The starting design was a 91-residue minibinder that lay across a β-sheet of bacterial S-adenosylmethionine decarboxylase. Its second helix covered the middle of the site, with the first and fourth helices and the N-terminal loop arranged around it.

The target's sequence: MEVYGCPQASLRDREILTRLFQSIIARMNLKPLGDCIWHQFPHTGGMTGFWLLQESHLAIHTFPEFQSACLNVFCCSQRPAIEWESILTATLGAEEVRVQEYLRVYQKT

The starting binder's sequence: GPRRFGARELAERARELAPQGERELLLAVIILVDFMASFDSHEELRELARLAEELAARVRDPEIRRALRRHLEQEVEFASQDFGFRYRFRS

Predicted complex (target, then binder):
Amino acid sequence: MEVYGCPQASLRDREILTRLFQSIIARMNLKPLGDCIWHQFPHTGGMTGFWLLQESHLAIHTFPEFQSACLNVFCCSQRPAIEWESILTATLGAEEVRVQEYLRVYQKT
Amino acid sequence: GPRRFGARELAERARELAPQGERELLLAVIILVDFMASFDSHEELRELARLAEELAARVRDPEIRRALRRHLEQEVEFASQDFGFRYRFRS
Repeated sequence: MEVYGCPQASLRDREILTRLFQSIIARMNLKPLGDCIWHQFPHTGGMTGFWLLQESHLAIHTFPEFQSACLNVFCCSQRPAIEWESILTATLGAEEVRVQEYLRVYQKT
Repeated sequence: GPRRFGARELAERARELAPQGERELLLAVIILVDFMASFDSHEELRELARLAEELAARVRDPEIRRALRRHLEQEVEFASQDFGFRYRFRS
């Protein structure tokens, strides 16, 4: 998923990004395995976040210099449908949200 | 596409992160694996996959290391199907 036209301050804000992850976890009934990991890059204030979950993970990387971010929700099992545009607009202030959902068929491995 | 990060920028971020600690190494692998399919170039995909394989092998926890390798293999396979490209793991 990709978001555009976000306020730069939101993309540098660990609390805002953590609340986004917590909202996703709650809405998709996911099970965290620990704390979220964050890193802030010194030049742009961009954030990288990762939250390991029981059978899934959440990852985000923000580009305040481009007022954009990429978000990945990786799940090994089917999850409830989510109103992604509404959530991302409300939490990140995104002006445009692009949702790409890929159904990956895993052969017996 | 418009105003997006590039493969070079991702690789630079991953290389900056990886030596800082075990948490940062994990983050470095994740940003490579989760977002490598976002780029238009087979050569860039190969470079990101190679870097991700190298960094993932450095993860000390064997369960996490195995999970990251599996995730990398799945994401490369997905991207290879879109581009008609094959990447060979392990040496």

Along the second helix, Leu26, Leu27 and Ile30 gathered around the target's Phe50, while the binder's Asp34 and Phe35 met neighbouring strands. The first helix leaned on the target's Phe41, and the fourth reached its Arg104 and Tyr106. All the structures and changes in binding described here were predicted by computation, and none was measured.

We began with tyrosine in place of Leu27, which ranked far lower than the starting design, our initial reference. The leucine had nestled against the target's Ile37 and Phe50. With tyrosine, the binder could not be placed reliably, perhaps because the ring was too bulky for that space.

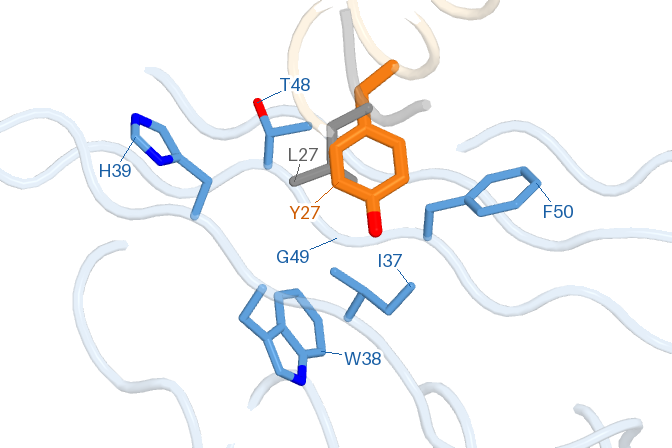
Tyrosine (orange) in place of the binder's Leu27 (gray), with target residues including Ile37, Thr48 and Phe50 in blue. Throughout, dashed lines are the polar contacts of just the one model drawn; the discussion ignores those that don't recur across predictions.

Lysine in place of Leu27 also made a far poorer predicted binder. Again no dependable arrangement emerged. Lysine is flexible, but its charge is costly to remove from water, which probably made it a poor match for those nonpolar neighbours.

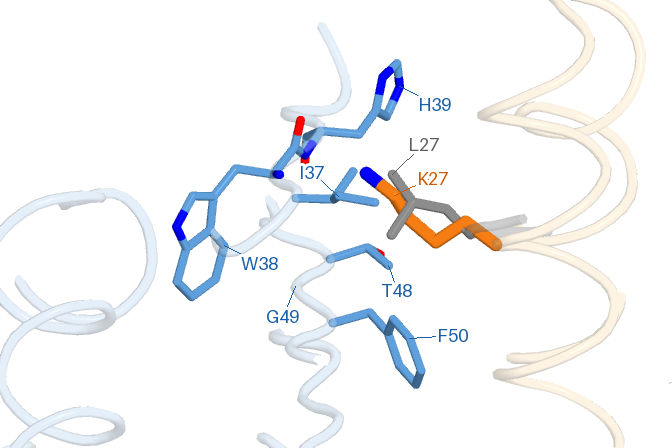
Lysine in place of Leu27, near the target's Ile37, Thr48 and Phe50.

With phenylalanine in place of Leu26, the design came out far ahead in the prediction and became the reference. Both side chains touched the target's Phe50, but an aromatic ring may have offered it a broader surface. Elsewhere, the binder's Arg23 gained a hydrogen bond to the backbone of target Trp38, its Ser38 gained one to target Glu2, and its Leu27 reached target Thr48. Some of the benefit may therefore have come from the whole helix settling better.

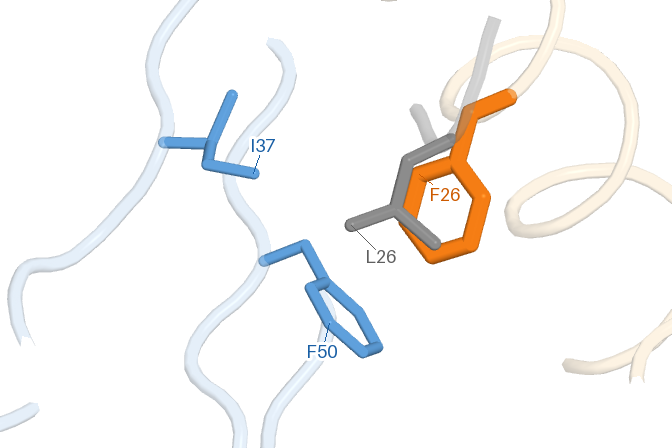
Phenylalanine in place of Leu26, beside the target's Ile37 and Phe50.

Tryptophan in place of Arg4 heavily underperformed this new reference in silico. The arginine, in the N-terminal loop, had rested on the target's Tyr4 and formed a salt bridge with its Glu96. Tryptophan touched the target's Tyr4 and Glu2, but had no charge to offer this acidic patch. The binder shifted, and its Phe5, Asp34 and Phe35 each lost some packing.

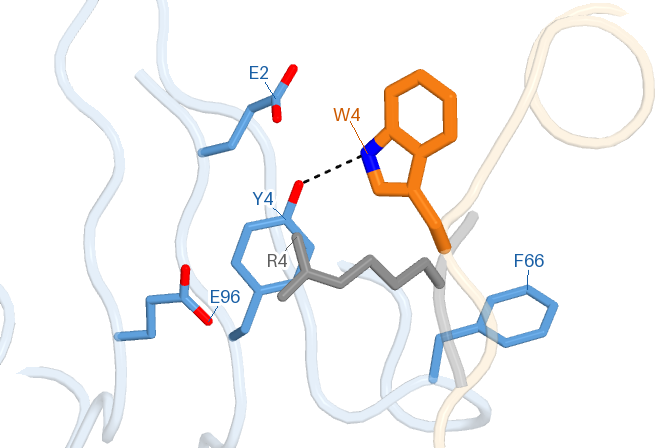
Tryptophan in place of Arg4, with the target's Glu2, Tyr4, Phe66 and Glu96.

In the first helix, glycine in place of Leu17 ranked far lower. Leucine had covered the target's His39 and Phe41, and without it the binder's position became uncertain. Glycine removes the side chain and also tends to loosen a helix, so either effect could have contributed.

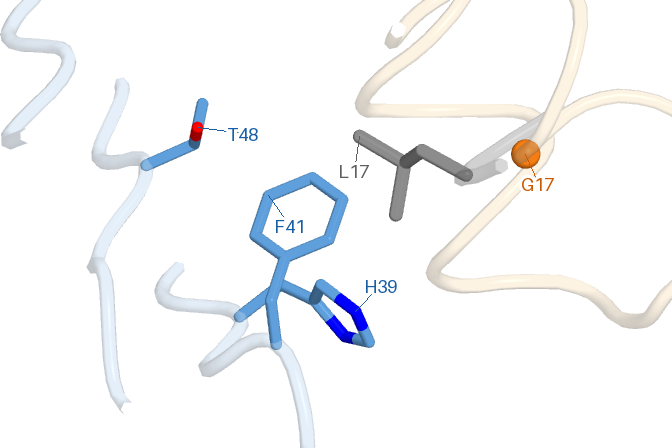
Glycine in place of Leu17, facing the target's His39, Phe41 and Thr48.

Isoleucine in place of Leu27 came out far behind in the prediction. It kept the target's Ile37 but traded its Thr48 for Phe50, and the binder lost both the Arg23 hydrogen bond and the contact between its Leu17 and target Phe41. Since even an isomer fared badly, this position seemed to need leucine's shape as well as its nonpolar character.

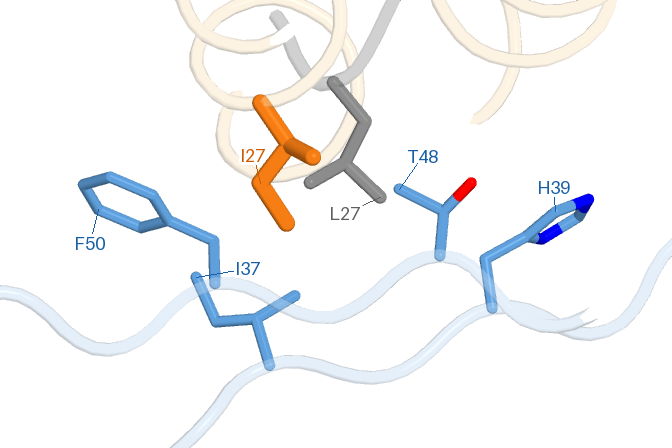
Isoleucine in place of Leu27, among the target's Ile37, His39, Thr48 and Phe50.

Valine in place of Leu17 was predicted to be very harmful. The shorter side chain still touched the target's His39 but no longer reached its Phe41, and the binder's Arg23 lost its hydrogen bond. Taken with the glycine result, this suggested that leucine's reach mattered, and possibly its greater preference for helices.

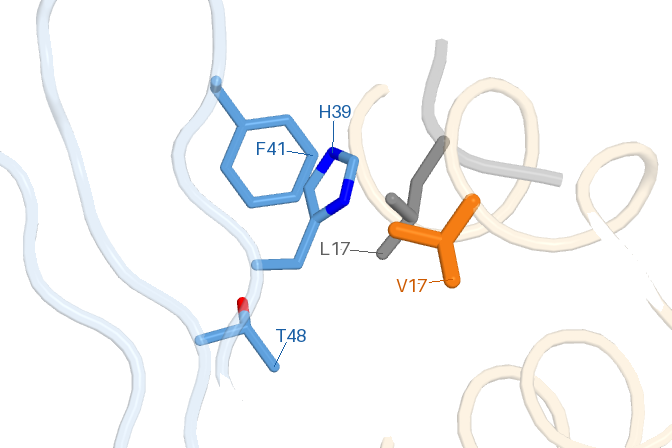
Valine in place of Leu17, with the target's His39, Phe41 and Thr48.

The design with alanine in place of Pro19 ranked lower than the reference. Neither residue made a lasting contact with the target from this spot in the first helix. There were changes farther away, including loss of the hydrogen bond from binder Ser38 to target Glu2, but the contacts gave no direct explanation.

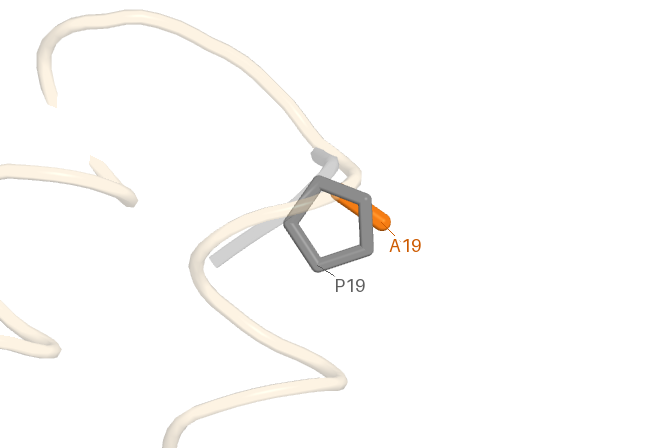
Alanine in place of Pro19, with no target residue near enough to be drawn.

Tyrosine in place of Arg13 outperformed the reference in silico. From the first helix, arginine had lain against the target's Phe41, His61 and Phe63, with hydrogen bonds to its Thr44 and His61 and a salt bridge to its Glu65. Tyrosine kept those aromatic neighbours, and it both packed against and hydrogen-bonded to the target's Thr44 and Glu65. A ring with a polar tip appeared to suit an aromatic patch with a polar rim. This design, carrying Phe26 and Tyr13, became the reference.

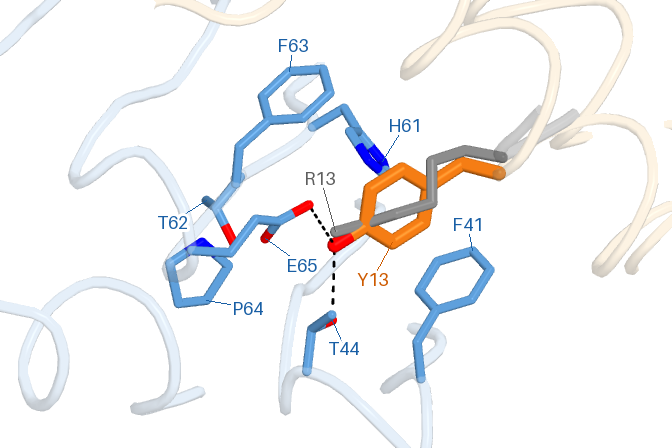
Tyrosine in place of Arg13, amid target residues including Phe41, Thr44, His61, Phe63 and Glu65.

Glutamate in place of Phe5 gave a far poorer predicted binder. The phenylalanine had tucked the N-terminal loop against the target's Phe63, Phe66, Ser68 and Cys70. The variant yielded no trustworthy complex, plausibly because a charged group could not replace a ring on that largely nonpolar surface.

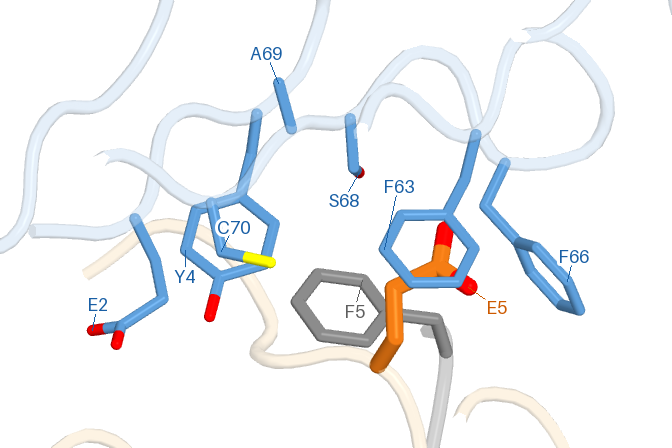
Glutamate in place of Phe5, laid onto the reference's pose near the target's Phe63, Phe66, Ser68 and Cys70.

Back on the second helix, glutamine in place of Ile31 came out behind in the prediction. Isoleucine had touched the target's His61, whereas glutamine formed hydrogen bonds to its Thr48 and the backbone of its Gly49. The binder's Leu10 and Leu27 lost some packing. A polar group must shed water to enter an interface, and the new bonds may not have repaid that cost.

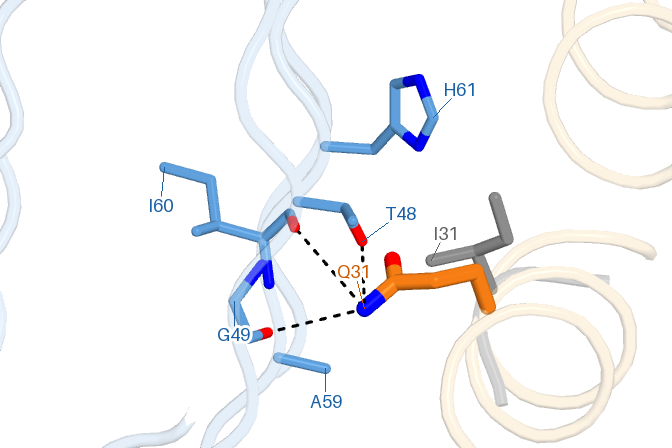
Glutamine in place of Ile31, near the target's Thr48, Gly49 and His61.

On the fourth helix, glycine in place of Gln74 ranked far lower. Glutamine had leaned on the target's Tyr106, and the variant could not be positioned with confidence. The lost contact, a floppier helix, or both might have been responsible.

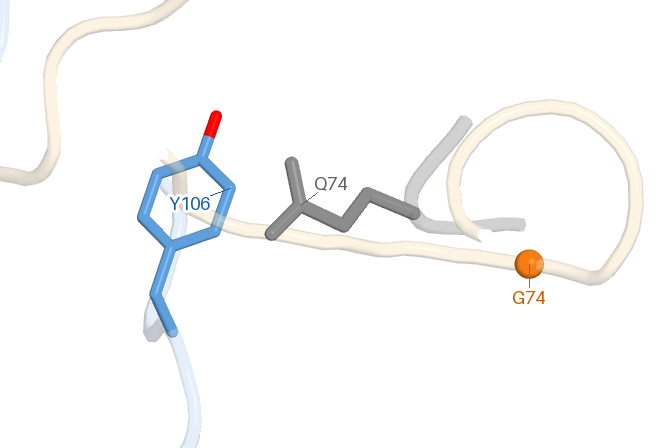
Glycine in place of Gln74, laid onto the reference's pose beside the target's Tyr106.

Methionine in place of Arg23 underperformed by a wide margin in silico. From the second helix, it preserved the contact with the target's Ile37 but gave up the positive charge and the hydrogen bond to the backbone of target Trp38. Nearby, the binder's Leu27 moved from the target's Thr48 to its Phe50. Nonpolar contact alone seemed insufficient here.

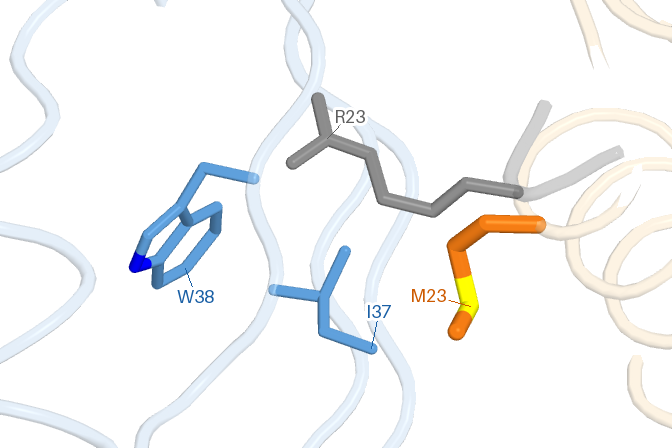
Methionine in place of Arg23, with the target's Ile37 and Trp38.

Glutamine in place of Asp34 was predicted to be harmful. Like aspartate, it hydrogen-bonded to the target's His57 and Asn72, although its packing moved from target Asn72 to Ala59. With the bonding partners unchanged, aspartate's advantage may have lain in its charge or its shorter length.

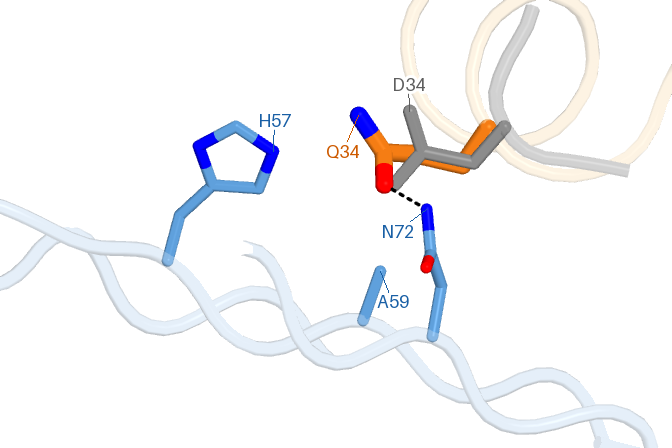
Glutamine in place of Asp34, with the target's His57, Ala59 and Asn72.

With phenylalanine in place of Tyr13, the design fell far behind in the prediction, and no reliable placement was found. The mutation removed only the hydroxyl that had bonded to the target's Thr44 and Glu65. Arginine had also made polar contacts with those residues, so a polar tip looked important at this position.

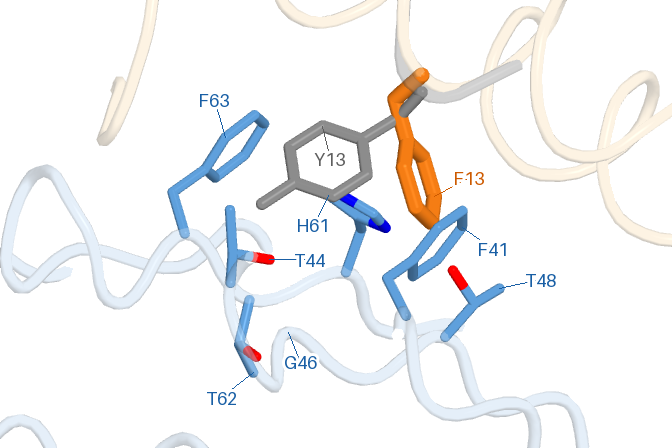
Phenylalanine in place of Tyr13, laid onto the reference's pose near the target's Phe41, Thr44, His61 and Phe63.

Lysine in place of Arg23 was predicted to be harmless, ranking about level with the reference, which kept its arginine. Lysine touched the target's Ile37 and, like methionine, lacked the backbone hydrogen bond. Losing that bond was thus unlikely to explain methionine's result by itself. The positive charge shared by lysine and arginine was a better candidate, although neither formed a salt bridge with the target.

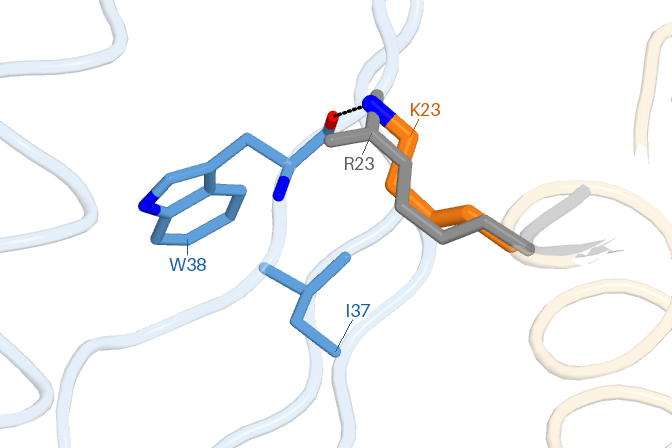
Lysine in place of Arg23, beside the target's Ile37 and Trp38.

Histidine in place of Ile31 made a far poorer predicted binder. It exchanged isoleucine's contact with the target's His61 for one with its Ala59, and hydrogen-bonded to its Thr48 and the backbone of its Gly49 and Ile60. Meanwhile, the binder's Leu10 and Tyr13 lost some packing. As with glutamine, the added bonds apparently did not make up for burying a polar group and disturbing nearby contacts.

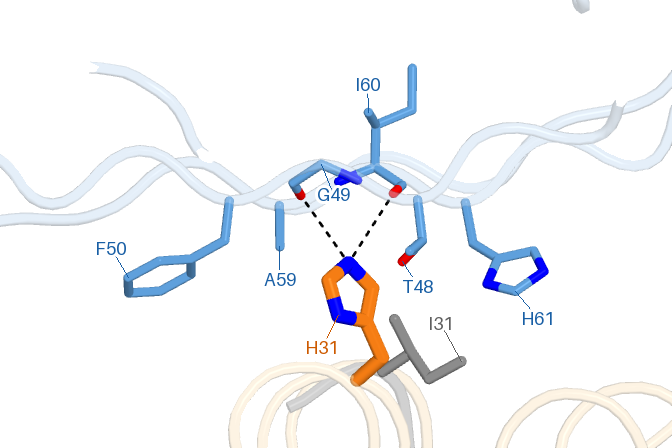
Histidine in place of Ile31, near the target's Thr48, Gly49, Ala59, Ile60 and His61.

Tyrosine in place of Phe83 ranked about the same as the reference and was not carried forward. The phenylalanine, on the fourth helix, had only grazed the target's Tyr102, and tyrosine made no persistent contact. The position was probably too peripheral for a hydroxyl to matter.

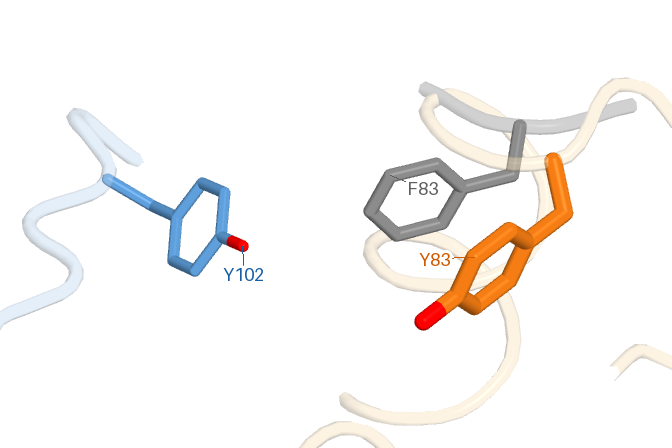
Tyrosine in place of Phe83, near the target's Tyr102.

The best design overall carried two mutations, phenylalanine in place of Leu26 and tyrosine in place of Arg13. It ranked far higher than the starting design, and its interface was predicted with confidence.

Its sequence: GPRRFGARELAEYARELAPQGERELFLAVIILVDFMASFDSHEELRELARLAEELAARVRDPEIRRALRRHLEQEVEFASQDFGFRYRFRS

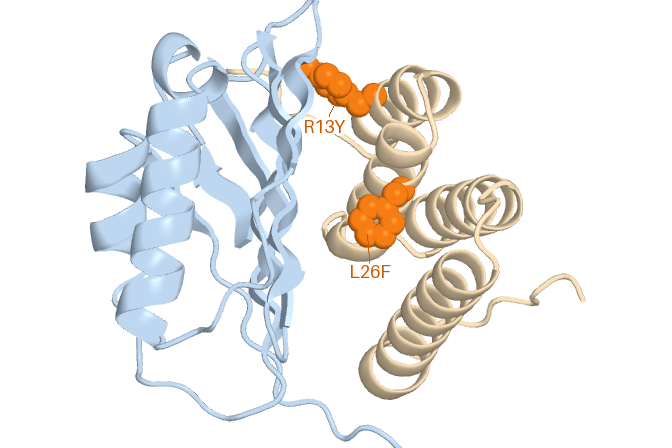
The whole final complex, with the target in pale blue, the binder in pale orange, and the binder's Tyr13 and Phe26 as orange spheres.

What, then, did this target want from a binder? The predictions favoured closely fitted nonpolar side chains across its sheet. On the binder, that meant phenylalanine at position 26 against target Phe50, phenylalanine at 5 against target Phe63 and Phe66, leucine at 17 reaching target Phe41, leucine at 27 beside target Ile37, and isoleucine at 31 by target His61. The binder's Ile30 and Phe35 also lay on the sheet, but were never varied.

Around that core, the predictions favoured particular polar groups on the binder: tyrosine at 13 bonding to target Thr44 and Glu65, aspartate at 34 meeting target His57 and Asn72, arginine at 4 by the acidic patch, arginine or lysine at 23, and glutamine at 74 against target Tyr106. They also preferred proline at 19, for no clear reason. They disfavoured charged or polar replacements in the nonpolar core, even those that added hydrogen bonds, as well as β-branched substitutes for the two leucines, glycine at helical contact positions, and removal of the hydroxyl from the binder's Tyr13.